Substitutions in a minibinder against a YCII-related domain-containing protein

The target was a YCII-related domain-containing protein, represented by this sequence: MIKLILFCEYFIPEMHREAYHEWVQSHPELWLGIKLLENTEQPGIYVELQSTATIEEAAKLEKERREGRSWNEMIQWVKGNDEGLRIWIFRPVAIND

The starting minibinder had this sequence: SEEAERAVEQGIEEAEEILKSRGEEEKARKVVEAAREEWRKVSEEEGLSAEERFRRVAIKALRLARELGIPRDTVSEVYQAFAEILEAL

Co-folded model of the target and the binder:
């Protein structure tokens, strides 16, 4: 079965990065199954990648990511807060058929 | 599903072993009990993939381990064991 990718991107201003990193390390359960990446040329820009089986599951995960209370603390550090989360659901594209 | 059940049993066994080896036997019992309770709930739910069933059980276990004050390095070992199991699904 082809898995979908939930993509989430945001910017953490420098003044908040130490708190953000500590928060990330102290909440390992939130990150299970999520690959967290930082832009190599623009420190503070993070991308979360998470595979999901269906569009319905992806939509539930997006709602949890935007509205879940588990994420409330970190959203305060995101530039633009709630509006600073850029979330999309991607379907892999076959390159060789 | 049999895949989810096997993954959950493997995860519980590895988590318990890691926690016991780090001197957390009493807390390990609580973590294992919470994981088994969540498994009972997710095993009865319809429409969940094997990955989502395991993920929910693993998250419950990790959250409780953190809340019980298990050292961060030890929780990280359990996290990595769960991450490997999840990736294989």
């Amino acid at each position: 079965m082809i898995k979908l990718i939930l993509f989430c991107e945001y910017f953490i201003p420098e003044m908040h990065r130490e708190a953000y990193h500590e928060w990330v390390q102290s909440h390992p359960e939130l990150w299970l199954g999520i690959k967290l990446l930082e832009n190599t040329e623009q420190p503070g820009i993070y991308v979360e990648l998470q595979s999901t089986a269906t569009i319905e599951e992806a939509a539930k995960l997006e709602k949890e990511r935007r509205e879940g209370r588990s994420w409330n603390e970190m959203i305060q550090w995101v530039k633009g807060n709630d509006e600073g989360l850029r979330i999309w659901i991607f379907r892999p594209v076959a390159i060789n058929d | 599903s049999e895949e989810a059940e096997r993954a959950v049993e493997q995860g519980i066994e590895e988590a318990e072993e890691i926690l016991k080896s780090r001197g957390e036997e009493e807390k390990a019992r609580k973590v294992v009990e919470a994981a088994r309770e969540e498994w009972r709930k997710v095993s009865e739910e319809e429409g969940l993939s094997a990955e989502e069933r395991f993920r929910r059980v693993a998250i419950k276990a990790l959250r409780l381990a953190r809340e019980l004050g298990i050292p961060r390095d030890t929780v990280s070992e359990v996290y990595q064991a769960f991450a490997e199991i999840l990736e294989a699904l």

All structures and changes in binding described here came from computation, and none was measured.

The first round made R63L+Y79F in the binder, a pair that, if tested, should come out behind its parent, the starting design. Arg63 in helix 3 had rested against target Glu29, and Tyr79 in helix 4 against target Pro28 and Leu32. The variant could not be placed reliably on the target, so the cost of removing the arginine's charge could not be separated from that of removing the tyrosine's hydroxyl.

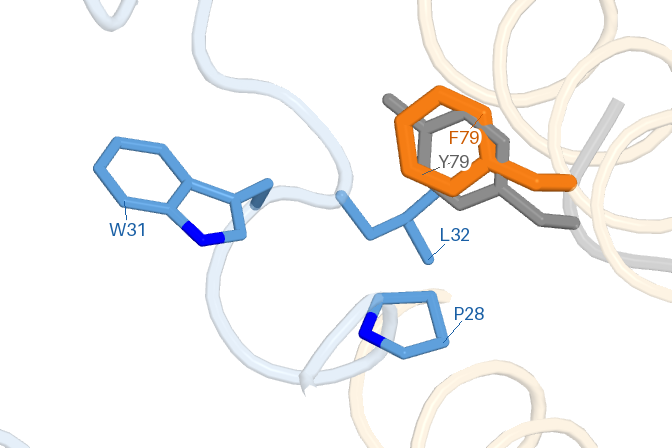
Binder substitution Y79F is shown beside target Pro28, Trp31 and Leu32, with the old side chain gray, the new one orange and target residues blue. The close-ups each come from a single predicted structure, whose polar contacts are dashed; the text follows the consensus of the predictions, so the two can differ.

According to the structural model, E51K+R66D left binding about the same. Binder Glu51 had formed a salt bridge with target Lys3, which now faced a like charge. Binder Arg66 had engaged the target's Ser26 backbone, His27 and Glu29, whereas aspartate found no lasting partner, and the bridge from binder Arg72 to target Glu22 also disappeared. New contacts from binder Glu45 and Glu46 to target Lys60, and from binder Glu52 to target Glu57, may have compensated. The parent was retained.

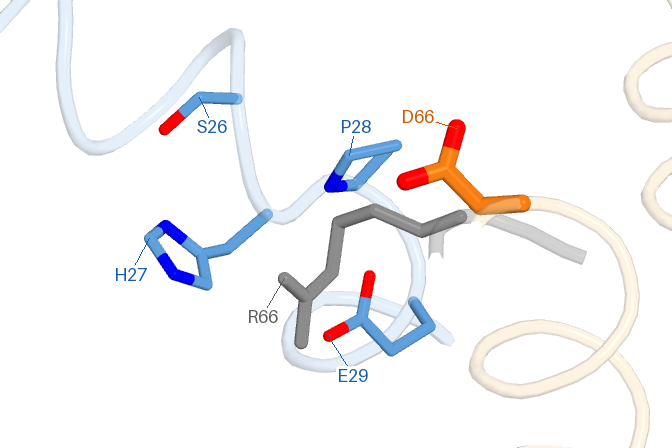
Binder substitution R66D is shown with target Ser26, His27, Pro28 and Glu29.

The thing to know about R66Y+F82L is that it weakened the predicted interaction. Tyrosine could not reproduce the salt bridge from binder Arg66 to target Glu29, while leucine replaced a binder phenylalanine that only grazed target Leu32. No dependable model of the complex emerged to show which mattered, and both were discarded.

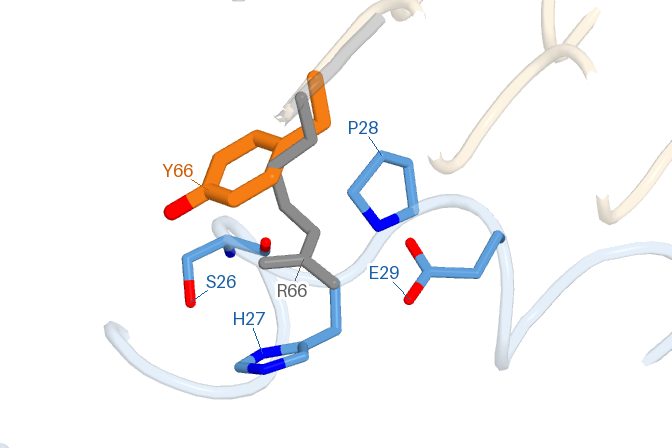
Binder substitution R66Y is shown with target Ser26, His27, Pro28 and Glu29.

When L48V+F82V was introduced into the parent, modelled binding held steady, and the pair was not kept. Binder residue 48, in a loop, stayed at the fringe of target Glu57. Binder Val82 settled against target Leu32, binder Arg55 hydrogen-bonded to that leucine's backbone, and binder Glu52 met target Glu57. These gains were perhaps offset as binder Arg66 lost target Ser26 and His27, and binder Arg72 lost target Glu22.

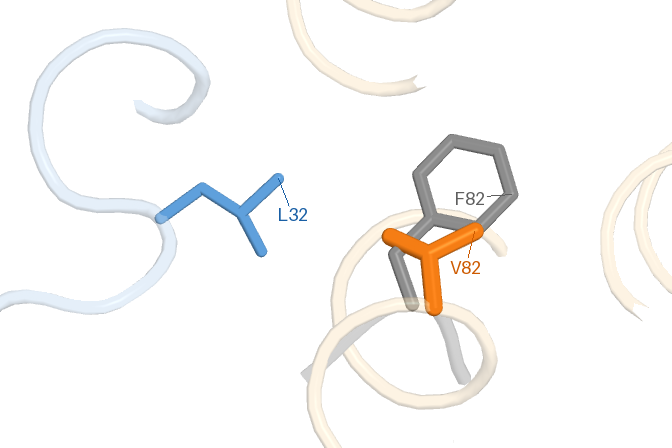
Binder substitution F82V is shown beside target Leu32.

The fifth round made E13R, which in a test would be expected to come out level with the parent. Neither side chain at this position in binder helix 1 made sustained contact with the target, which probably explained why reversing the charge mattered so little. Glu13 was retained.

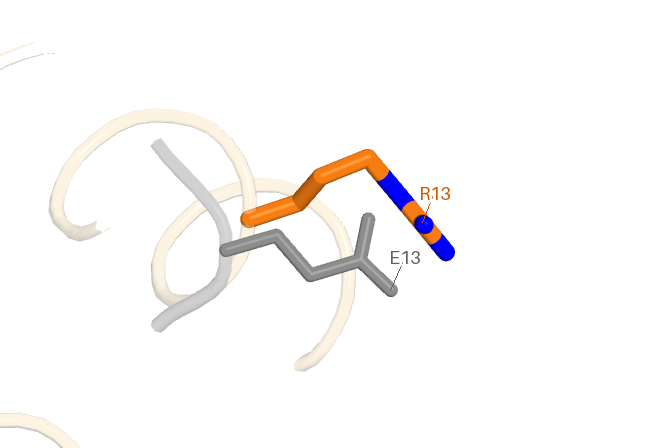
Binder substitution E13R is shown with no target residue near enough to be drawn.

In the structural model, L62K+Y79V greatly decreased binding and was rejected. Binder Leu62 had lain against target Glu29, and binder Tyr79 across target Pro28 and Leu32. Lysine might seem a natural partner for glutamate, but it is a poor substitute for leucine in nonpolar packing, and valine lacks the reach of an aromatic ring. Either could have been responsible, since the variant's position on the target was unresolved.

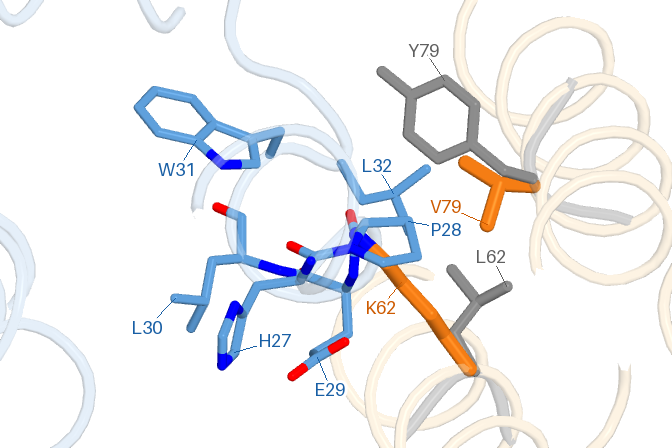
The L62K+Y79V variant is laid onto the parent's pose, with target His27, Pro28, Glu29, Leu30, Trp31 and Leu32.

The main point about R63Y was that it left the computed interaction essentially alone. Tyrosine leaned on target Glu29 as the binder's arginine had, suggesting that this contact did not need a positive charge. The parent was unchanged.

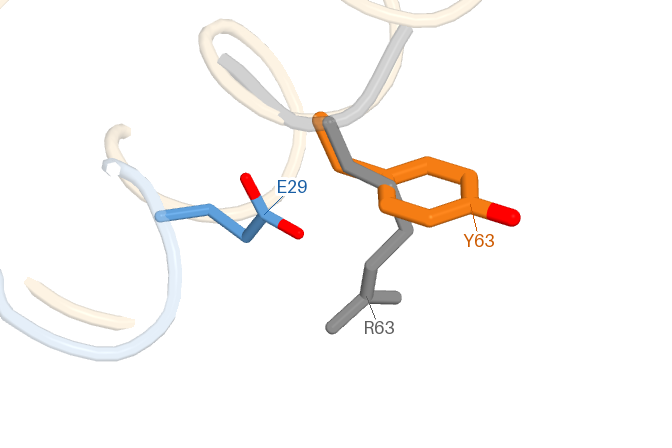
Binder substitution R63Y is shown beside target Glu29.

When L86A was introduced, predicted binding declined. Leu86 in binder helix 4 had contacted target Leu32, and the alanine variant had no well-defined bound arrangement. Shortening the side chain to a methyl group plausibly removed useful hydrophobic contact, and the leucine was kept.

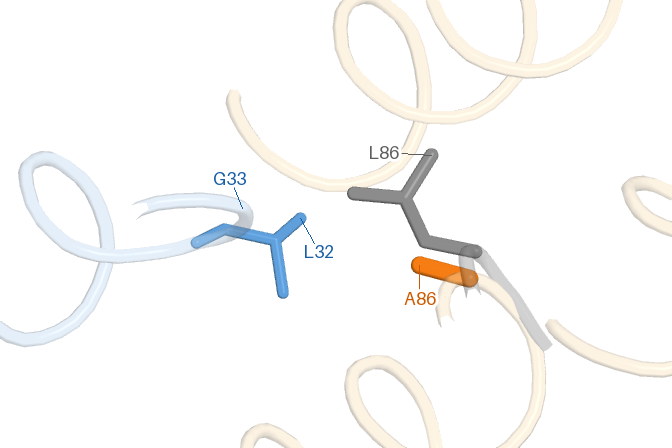
Binder substitution L86A is shown with target Leu32 and Gly33.

The ninth round made A58G, which, if tested, should come out far ahead of the parent. This residue in binder helix 3 only brushed target Leu32, both before and after. Elsewhere, binder Arg55 gained a hydrogen bond to the target's Leu32 backbone and binder Arg72 came against target Ser26, although binder Glu52 approached the like charge of target Glu57. Removing the methyl group may have let the helices seat differently, but the contacts did not fully explain so large a gain. The variant became the parent.

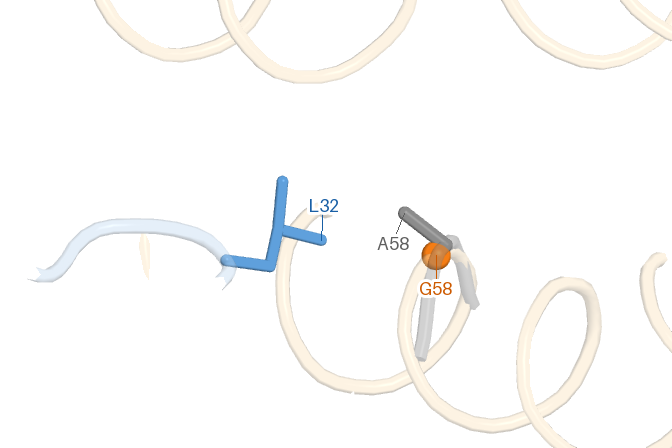
Binder substitution A58G is shown beside target Leu32.

According to the model, R72K decreased binding to the target. Binder Arg72 had formed a salt bridge with target Glu22 and lain against Ser26, whereas lysine merely skimmed target Gln25. Positive charge alone was apparently insufficient without arginine's longer reach and broad guanidinium group, and Arg72 stayed.

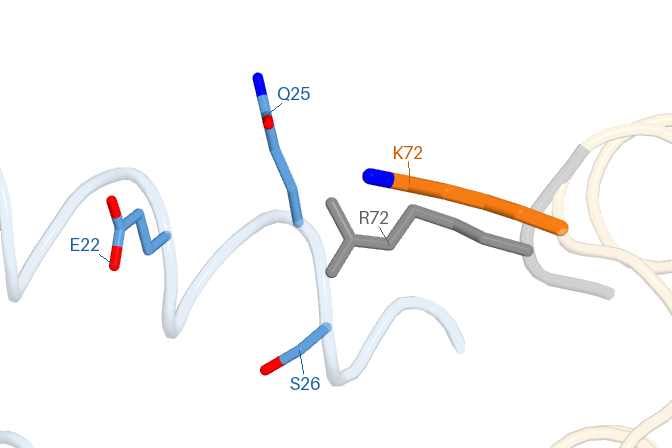
Binder substitution R72K is shown with target Glu22, Gln25 and Ser26.

What mattered about E51M+R63L was that it strengthened the predicted interaction. Binder Met51 gave up the salt bridge to target Lys3 but still lay along that residue, and it also reached Ser51 and Thr52 in a target strand. A flexible, nonpolar side chain may have covered this surface better than glutamate. Binder Leu63 preserved the contact with target Glu29, and binder Leu62 added one with target Leu32. Both substitutions were carried forward, although neither could be credited alone. Since R63L had also appeared in the first round, suspicion for that loss shifted toward Y79F, albeit in a different parent.

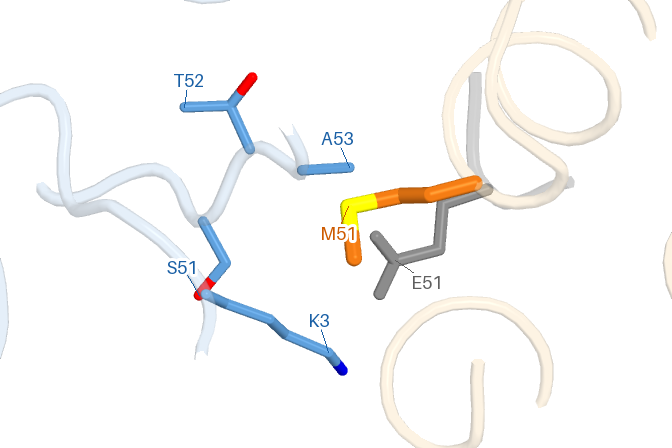
Binder substitution E51M is shown with target Lys3, Ser51, Thr52 and Ala53.

When L63R+R72Y was introduced into this parent, computed binding declined sharply. The restored binder Arg63 still met target Glu29. Binder Tyr72 hydrogen-bonded to target Gln25 but lacked the arginine's bridge to target Glu22 and its contact with Ser26, and binder Glu52 came away from target Glu57. The result agreed with R72K in pointing to the Glu22 bridge, though the reversion at position 63 may have contributed. Neither change was kept.

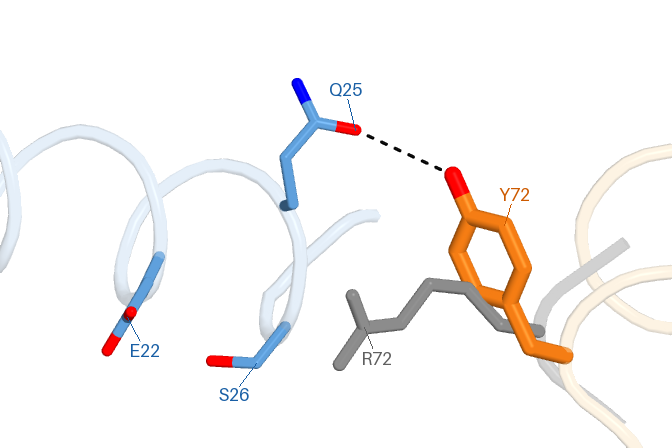
Binder substitution R72Y is shown with target Glu22, Gln25 and Ser26.

The thirteenth round made L48V+I59S, which would be expected to test ahead of the parent. Binder Val48, like the leucine before it, scarcely reached target Glu57. Binder Ile59 had contacted target Glu29 and Leu32; serine gave up Leu32 but stayed against Glu29 and hydrogen-bonded to its backbone. A small hydroxyl-bearing side chain can suit an accessible backbone group, making I59S the likelier contributor, although it was never tried alone. The double variant became the parent.

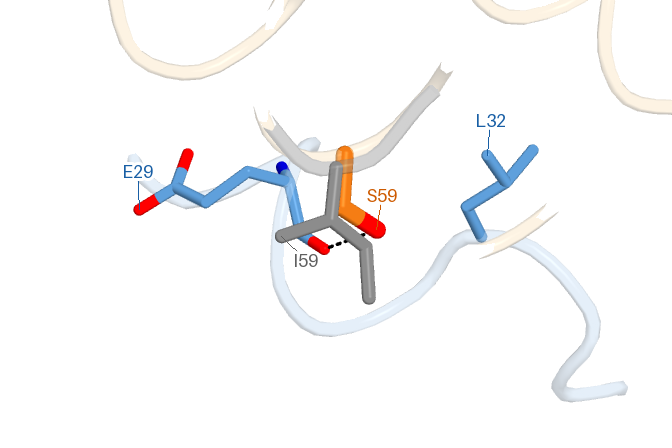
Binder substitution I59S is shown with target Glu29 and Leu32.

The structural model indicated that V48M left binding largely unaffected. Despite its length, methionine made only marginal contact with target Glu57, as leucine and valine had from this binder loop. Val48 was retained.

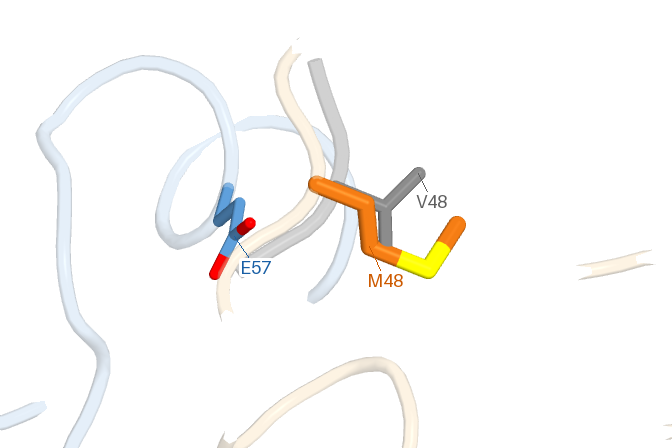
Binder substitution V48M is shown beside target Glu57.

The point to note about R55L was that it weakened the modelled interaction. Leucine rested on target Leu32 as binder Arg55 had, but binder Leu86 lost its contact with that residue, while binder Glu52 gained a salt bridge to target Lys60. The branched side chain may have disturbed the fit around Leu32, a reading consistent with the cost of L86A. The substitution was dropped.

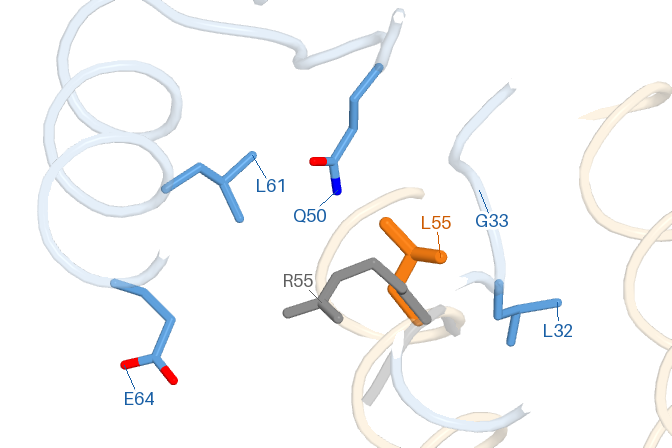
Binder substitution R55L is shown with target Leu32, Gly33, Gln50, Leu61 and Glu64.

When S49T+E87Q was introduced, predicted binding fell, and the parent stood. Binder Ser49 had hydrogen-bonded to target Glu57 through both backbone and side chain, whereas threonine simply lay against target Ala53 and Glu57. Binder residue 87 hardly touched target Lys3 in either form. Threonine's extra methyl group may have spoiled the hydrogen-bond geometry, though its effect was not isolated.

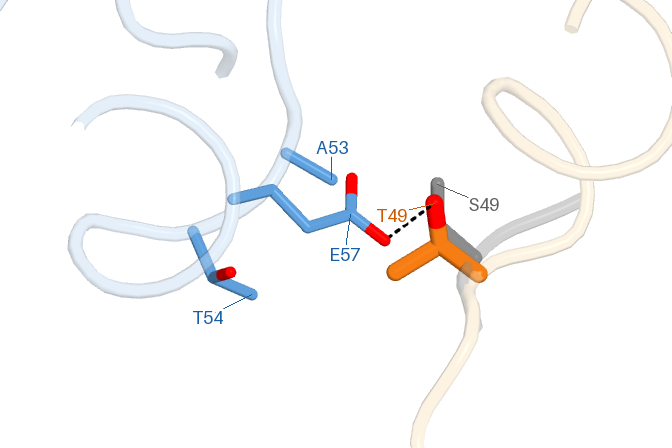
Binder substitution S49T is shown with target Ala53, Thr54 and Glu57.

The best design carried L48V+E51M+A58G+I59S+R63L and was predicted to bind far better than the starting design, through a confidently modelled interface. Its sequence was: SEEAERAVEQGIEEAEEILKSRGEEEKARKVVEAAREEWRKVSEEEGVSAMERFRRVGSKALLLARELGIPRDTVSEVYQAFAEILEAL

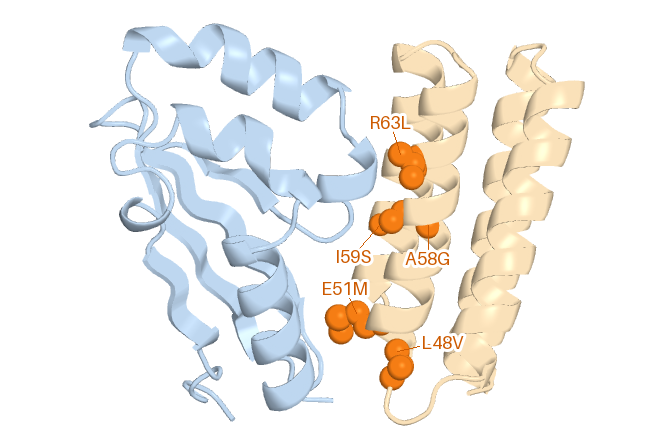
The whole final complex is shown with the target pale blue, the binder pale orange and the side chains that differ from the start as orange spheres.

Taken together, the predictions favored a binder whose helices 3 and 4 enclosed target Pro28, Glu29 and Leu32. Binder Leu62, Leu63, Val75, Phe82 and Leu86 supplied nonpolar surface, Arg55 lay against target Leu32, and Tyr79 combined aromatic packing with a hydrogen bond to the target's Trp31 backbone. Small residues were favored within helix 3: glycine at 58, the only gain traced to a single substitution, and probably serine at 59. Around this center, the preferred binder had Arg72 paired with target Glu22, Arg66 with target Glu29 and the Ser26 backbone, Ser49 with target Glu57, and Met51 over target Lys3, Ser51 and Thr52.

Binder positions 13, 48 and 63 appeared comparatively tolerant. The predictions argued against replacing binder Arg72, even with lysine, trimming Leu86 to alanine, or placing leucine at 55. On the weaker evidence of paired substitutions, they also disfavored lysine at 62, threonine at 49, and phenylalanine or valine in place of Tyr79.